Biochemist: Which surface does this nanobody cover? The target is an antitoxin Xre/MbcA/ParS-like toxin-binding domain-containing protein from Roseivivax marinus.

The target sequence is MVDDMDDDSSTEARGLQRSRCTVVDGVPYLDPEQLAAEYATSAGSLLRTAGLAGSDVANYRSERVQERLREIVEIIDMHSRGLQETSVSHAWYRLMPLPGMGGKRAVDLVAEGHAGFVRHEIDRAFAGDGYA

The starting nanobody is EVQLVESGGGLVQAGGSLRLSCAASGFISLGVLRTWYRQAPGKEREWVAAILPGGITNYADSVKGRFTISRDNSKNTVYLQMNSLKPEDTAVYYCNVVEEDPSDDYEDYWGQGTQVTVSS

Co-folded model of the target and the binder:
Amino acid sequence: MVDDMDDDSSTEARGLQRSRCTVVDGVPYLDPEQLAAEYATSAGSLLRTAGLAGSDVANYRSERVQERLREIVEIIDMHSRGLQETSVSHAWYRLMPLPGMGGKRAVDLVAEGHAGFVRHEIDRAFAGDGYA
Amino acid sequence: EVQLVESGGGLVQAGGSLRLSCAASGFISLGVLRTWYRQAPGKEREWVAAILPGGITNYADSVKGRFTISRDNSKNTVYLQMNSLKPEDTAVYYCNVVEEDPSDDYEDYWGQGTQVTVSS
Repeated sequence: MVDDMDDDSSTEARGLQRSRCTVVDGVPYLDPEQLAAEYATSAGSLLRTAGLAGSDVANYRSERVQERLREIVEIIDMHSRGLQETSVSHAWYRLMPLPGMGGKRAVDLVAEGHAGFVRHEIDRAFAGDGYA
Repeated sequence: EVQLVESGGGLVQAGGSLRLSCAASGFISLGVLRTWYRQAPGKEREWVAAILPGGITNYADSVKGRFTISRDNSKNTVYLQMNSLKPEDTAVYYCNVVEEDPSDDYEDYWGQGTQVTVSS
């Protein structure tokens, strides 16, 4: 079995794991229904979280939808870092107010074009976790 | 339908402590985030602390290090331990739950609030 397995060692390859994708003509596309199942949410809610319309489910293979899905997947994977379920990190992305940002959430900041602030906050939270 | 009841508020001297409770009733297996907000007279409601399943927490800068949010899943209850209280912490404290709706609708549930008054 040359199934790259859902736990492929490459960070880039993790975003395109088969459990998240539908393959069309040999090309893997992030599939909102499969991502929603992984994140314990609905496909419509996932697309709304990505700043897209629910009608974009029918055209999810477009580059616009794929780019937005990749952005969310990268941030959620960064937050989970393999230490927790990605559904928990999706809940964090949608719901957790962030300090110093007036109570805005990651989803709000990314929609405003501030994904860099969100990535910085993830790094700061892990540095301040007292994990060691 | 989820109903939330806050308790534990009261009058306390500056420097003192209080522990707030937020008991949830109804089926909340879909509730993901539990949050405390507060609202002082004449001011807008502000976020205080939040907790996710799995124990991920976050705090407003004004309370970090003094307040601790925690959860007892067996009692379906969230707590806010408030230490080193200041007169500026005087407010009505509200708890909040977001219930994930499979129809893409989001519903927030709010308690009626509990008054905390910190005297100097």

Structural biologist: It covers a largely hydrophobic helix and the loop that follows, from the target's A91 to P99, with the charged R94 among them. Its CDR3 also reaches another helix at the target's S45. Numbering is sequential along each chain, with no antibody scheme. The structures and binding effects I describe are all computed, and however plausible, none is measured.

Biochemist: Each mutant of the nanobody is compared with the current lead, initially the starting design. What does L52Y+I56V do in CDR2?

Structural biologist: It is predicted to be very harmful. In the lead, L52 packs against the target's A91, W92 and M96, while I56 grazes the surface nearby. The mutant has no reliable pose. Tyrosine may be too bulky for that patch, but the two mutations cannot be separated.

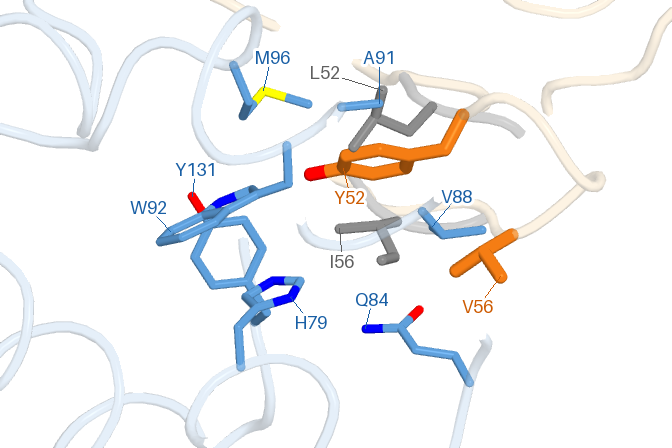
L52Y+I56V near the target's A91, W92 and M96, with old side chains gray, new ones orange and target residues blue. In every panel, a dashed line is a polar contact in that particular model; some don't hold up in repeat predictions, and the text doesn't count them.

Biochemist: And G54R in CDR2 with V98S in CDR3?

Structural biologist: G54R+V98S is predicted to be neutral. The arginine skims the target's L83, Q84 and E85, where glycine had no steady contact, and the serine only brushes the target's L95, which valine packed against. Neither small shift need matter, or they may cancel.

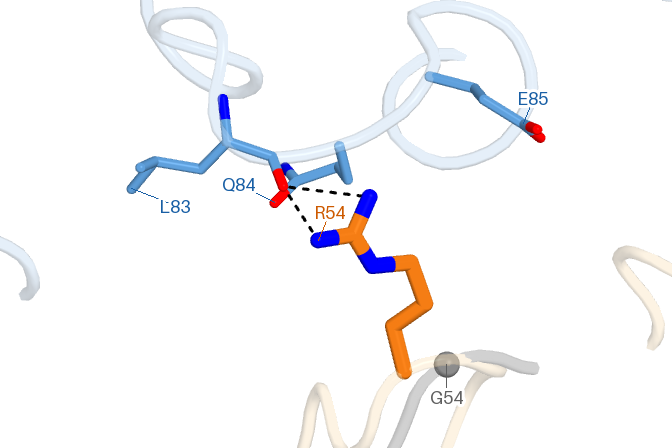
G54R beside the target's L83, Q84 and E85.

Biochemist: How does L52I+N58H, both in CDR2, compare?

Structural biologist: It ranks far lower, and its placement is uncertain. The lead's N58 rests on the target's M96 and P99 and hydrogen-bonds to the backbone of P97. A histidine ring may not reproduce that geometry, and isoleucine's earlier branching could spoil the fit at 52. We keep the starting design.

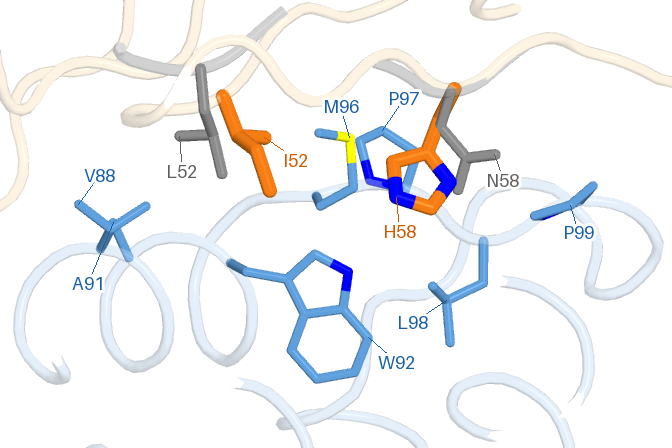
L52I+N58H laid onto the earlier design's pose, near the target's W92, M96 and P97.

Biochemist: What about A50I+N58F, in the same loop?

Structural biologist: The pair is predicted to be strongly deleterious, again without a trustworthy pose. The binder's A50 lies just against the target's M96 and P97, so isoleucine could crowd them. Phenylalanine's side chain also cannot make the hydrogen bond that N58 provides.

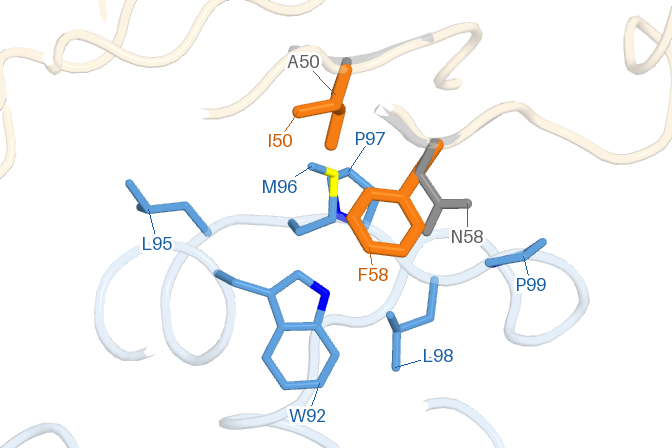
A50I+N58F laid onto the earlier design's pose, by the target's M96, P97 and P99.

Biochemist: Staying in CDR2, N58R+Y59I?

Structural biologist: That ranks much lower. R58 still lies on the target's M96 and P99, but the bond to P97 is gone. I59 loses tyrosine's light touch on P99, and the binder's I56 picks up the target's A132. I infer that packing at 58 cannot replace the hydrogen bond, though Y59I may contribute.

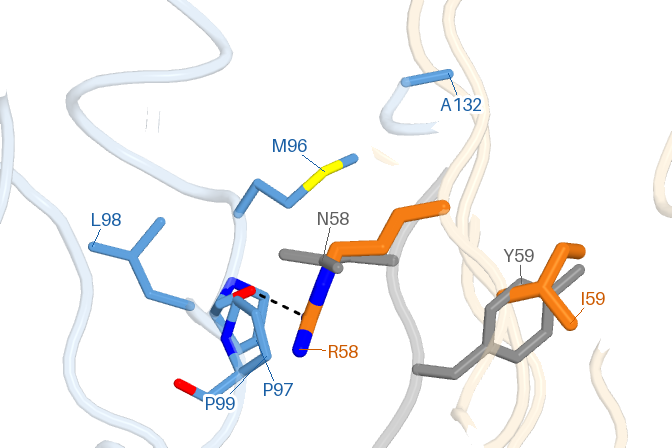
N58R+Y59I with the target's M96, P97, P99 and A132.

Biochemist: What happens with L52F+V98N, spanning CDR2 and CDR3?

Structural biologist: It is predicted to be severely harmful, with no dependable model of the complex. Phenylalanine keeps position 52 hydrophobic but changes its size and shape, while asparagine puts a polar amide where valine met the target's L95. Since each L52 replacement so far comes in a poorly ranked mutant, I suspect the patch prefers leucine's shape.

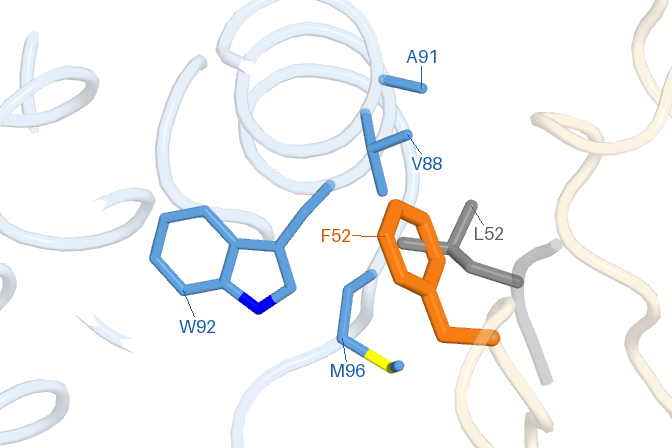
L52F among the target's V88, A91, W92 and M96.

Biochemist: And L33M in CDR1, combined with N58H?

Structural biologist: L33M+N58H also ranks far below the lead. L33 normally sits against the target's L95 and M96, but the mutant's pose is too uncertain to show what methionine does there. N58H appeared in another poor mutant and might explain the drop alone.

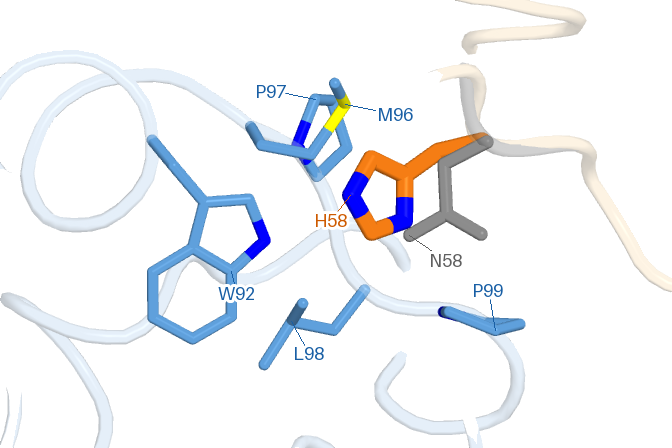
N58H laid onto the earlier design's pose, next to the target's M96, P97 and P99.

Biochemist: How does Y106D+D108Q fare in CDR3?

Structural biologist: It is predicted to be beneficial and becomes the current lead. Y106 hydrogen-bonded to the target's R94 and packed against L95, whereas aspartate forms a salt bridge with R94. Position 108 has no steady contact before or after. Charge pairing is the likeliest explanation, although D108Q could act indirectly.

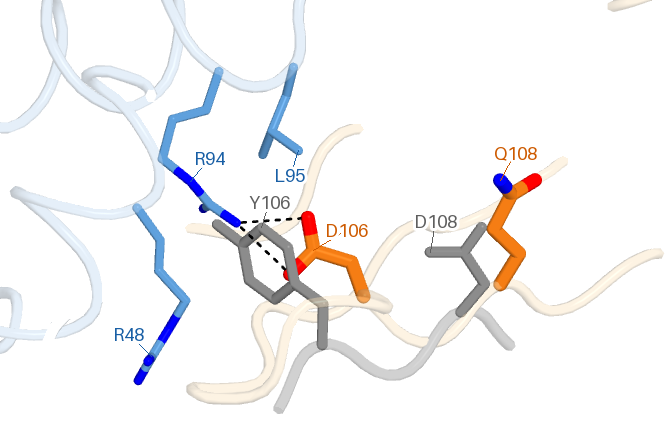
Y106D+D108Q with the target's R48, R94 and L95.

Biochemist: On that background, what about E100Q+D104G, also in CDR3?

Structural biologist: This mutant ranks higher, so both mutations carry forward. It gives up salt bridges from E100 to the target's R94 and from D104 to the target's R48. Instead, Q100 hydrogen-bonds to the target's A40 backbone, and the backbone of G104 bonds to the target's S45. With D106 already serving R94, a less acidic, more flexible loop may settle better.

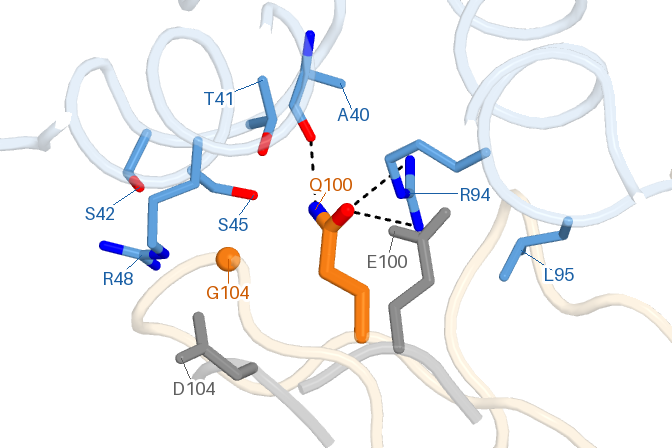
E100Q+D104G near the target's A40, S45, R48 and R94.

Biochemist: What comes of L33K in CDR1 with P102D in CDR3?

Structural biologist: L33K+P102D is predicted to be highly deleterious. Lysine keeps contact with the target's L95 and hydrogen-bonds to its backbone, but loses M96, and the binder's L52 comes off the target's A91. Position 102 has no steady contact either way. A charge on this hydrophobic patch is probably costly, though losing proline could also unsettle CDR3.

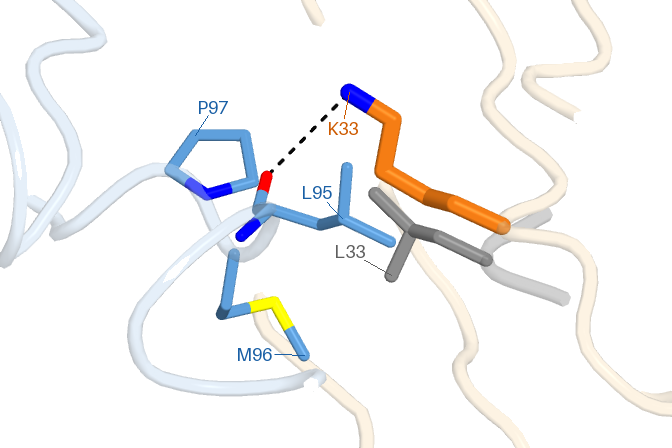
L33K beside the target's L95, M96 and P97.

Biochemist: Then P53L in CDR2 with S103G in CDR3?

Structural biologist: P53L+S103G is predicted to be harmless, but no improvement, so the lead stays. Leucine grazes the target's V88 as proline did, and the binder's L52 loses its packing on the target's M96. Position 103 bonds to the target's S42 through its own backbone, which glycine can still do.

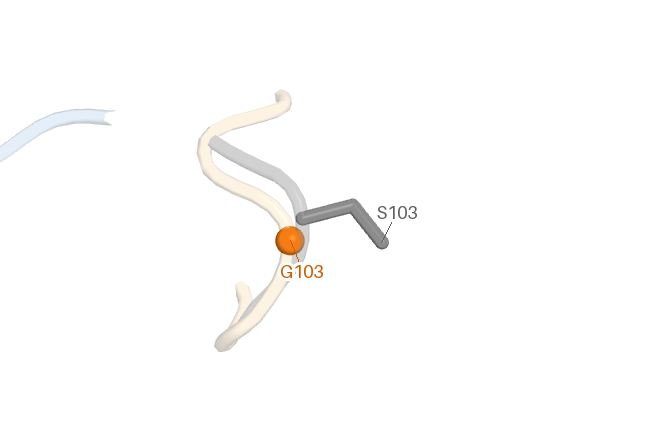
S103G, with no target residue close enough to be drawn.

Biochemist: And P53L paired with V98S?

Structural biologist: That combination is predicted to be helpful, and it is now the current lead. L53 still only skims the target's V88, and S98 packs on the target's L95 as valine did. The gains lie elsewhere: the binder's D105 hydrogen-bonds to the target's S45, and D106 packs against L95. CDR3 may seat slightly differently, but neither mutation earns sole credit, since each appeared in a neutral pair.

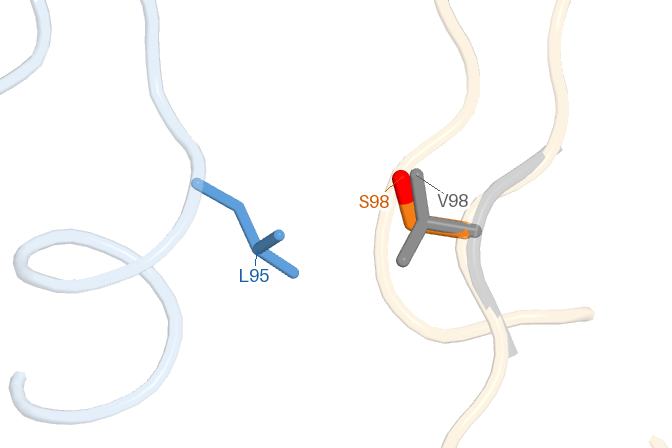
V98S next to the target's L95.

Biochemist: What is the result for V32L in CDR1 plus S103D in CDR3?

Structural biologist: V32L+S103D ranks about level with the lead. Leucine takes over valine's packing against the target's L95, and aspartate retains the backbone hydrogen bond to the target's S42. Both contacts survive, which fits the lack of change.

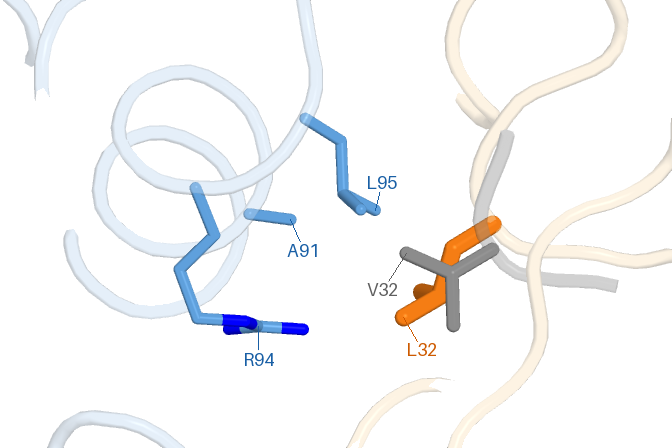
V32L near the target's A91, R94 and L95.

Biochemist: How about G31I+V32L, both in CDR1?

Structural biologist: It is predicted to be neutral too. Position 31 makes no steady contact as either residue, and L32 again meets the target's L95. In CDR3, S103 releases the target's S42, while G104 and D105 switch their hydrogen bonds from the target's S45 to S42. That looks like an even trade, and we keep the lead.

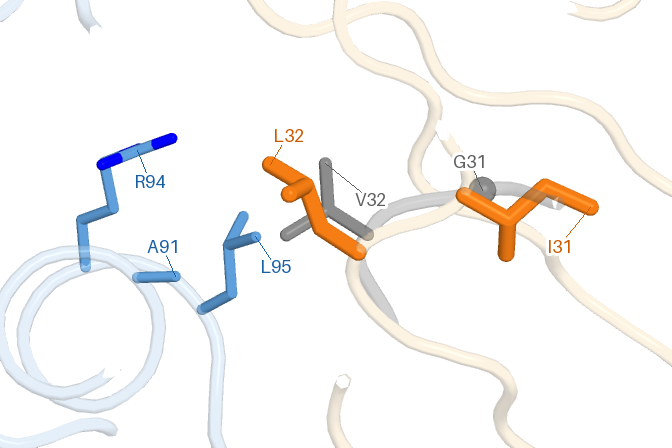
G31I+V32L with the target's A91, R94 and L95.

Biochemist: What does E99R+P102W do to CDR3?

Structural biologist: It ranks far lower. Neither original residue had a steady contact. Now R99 brushes the target's L95, W102 packs on the target's A40 and T41 and bonds through its backbone to S42, and G104 bonds to the target's R94. However, V32 leaves the target's L95, and S103 and G104 lose their backbone bonds to the target's S42 and T41. The charge reversal or the bulky ring may distort the loop.

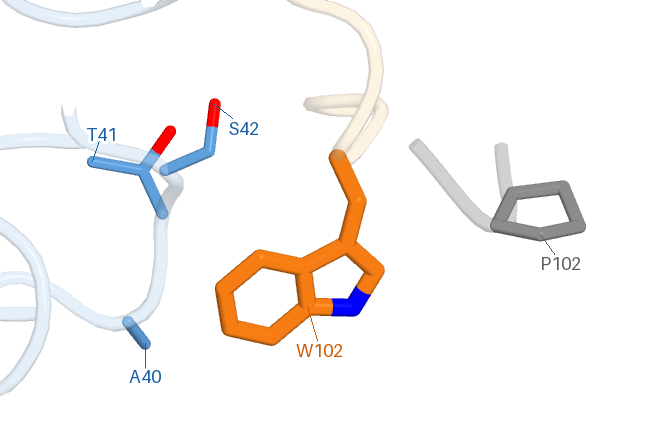
P102W by the target's A40, T41 and S42, with the old binder laid onto the new pose.

Biochemist: And E99T+S103D, in the same loop?

Structural biologist: The pair is predicted to be very harmful. T99 has no steady contact, and D103 merely grazes the target's S42 and R48. Q100 moves from the target's A40 to H90 and A91, and P102 gains a backbone bond to S42, while G104 and D105 lose their bonds to the target's T41 and S45. S103D was tolerated earlier, so I suspect the binder's E99 helps shape CDR3.

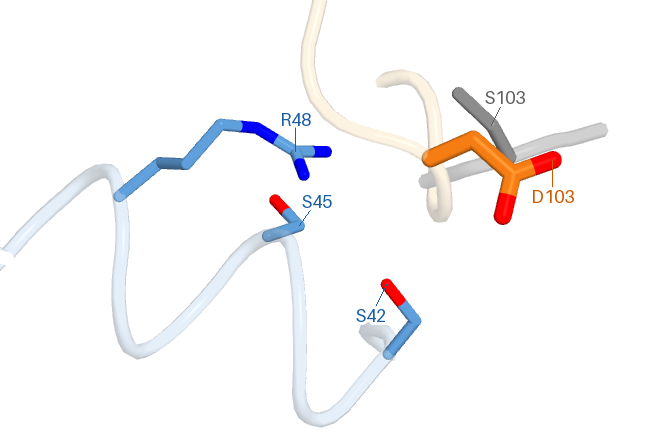
S103D near the target's S42, S45 and R48.

Biochemist: What if S103D comes with I28T in CDR1?

Structural biologist: I28T+S103D leaves the ranking essentially unchanged. Position 28 has no steady contact before or after, D103 keeps the backbone bond to the target's S42, and Q100 adds a hydrogen bond to the target's T41. This further points to E99T as the trouble in the previous mutant.

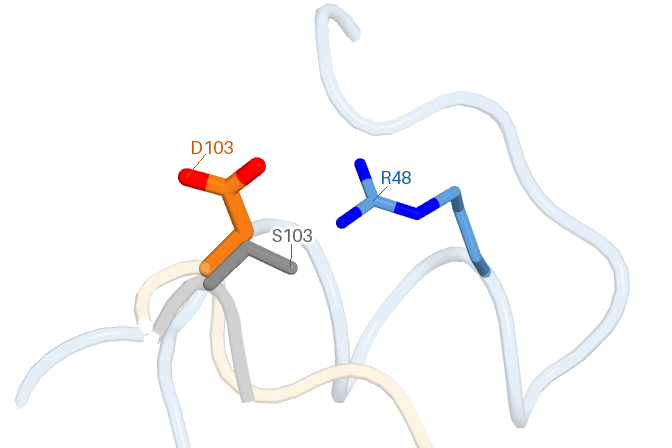
S103D with the target's R48.

Biochemist: Back in CDR2, how does I56L+Y59F do?

Structural biologist: It is predicted to be neutral, and is not kept. Position 56 exchanges packing on the target's Q84 for Y131. F59 touches the target's P99 as lightly as tyrosine did, suggesting the hydroxyl matters little.

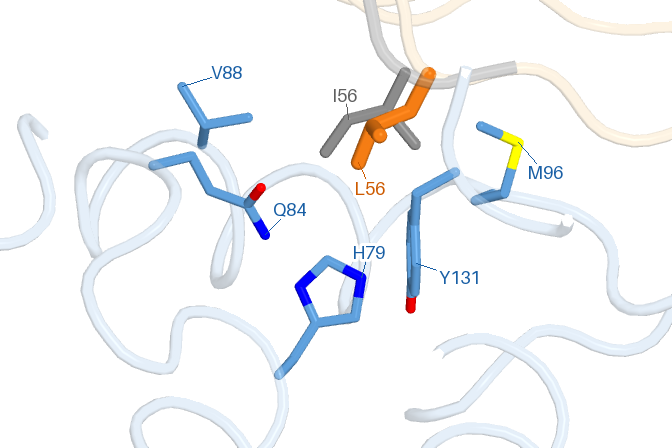
I56L near the target's Q84, M96 and Y131.

Biochemist: Which design comes out best overall?

Structural biologist: The one carrying P53L+V98S+E100Q+D104G+Y106D+D108Q. It ranks far higher than the start, with a confidently predicted interface.

Its sequence is EVQLVESGGGLVQAGGSLRLSCAASGFISLGVLRTWYRQAPGKEREWVAAILLGGITNYADSVKGRFTISRDNSKNTVYLQMNSLKPEDTAVYYCNVSEQDPSGDDEQYWGQGTQVTVSS

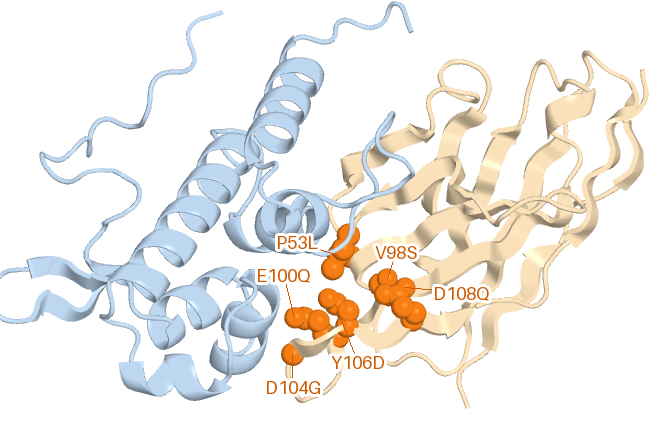
The whole final complex, with the target pale blue, the binder pale orange and side chains that differ from the start as orange spheres.

Biochemist: So what does this target want from a binder?

Structural biologist: The predictions favor a close hydrophobic fit over the target's A91 to P99. On the binder, that means leucine at 52 against A91 and W92, leucine at 33 against L95 and M96, and valine or leucine at 32 against L95. The framework's W47 and a small A50 cover the target's P97, and asparagine at 58 bonds to its backbone.

In CDR3 they favor precisely placed polar groups. The binder's D106 pairs with the target's R94, and D105 with R48 and S45. Q100 reaches the target's A40 backbone, and the backbone at 103 and G104 bonds to the target's T41, S42 and S45. Serine suffices at 98, and 103 accepts serine, glycine or aspartate.

They argue against aromatics or isoleucine at 52, a charge at 33, and replacing N58, E99 or P102, although each warning rests on paired mutations. The binder's K64 remains near the target's like-charged R124, with no mutant testing it. Additional contacts alone do not ensure better predicted binding, especially when they displace those already there.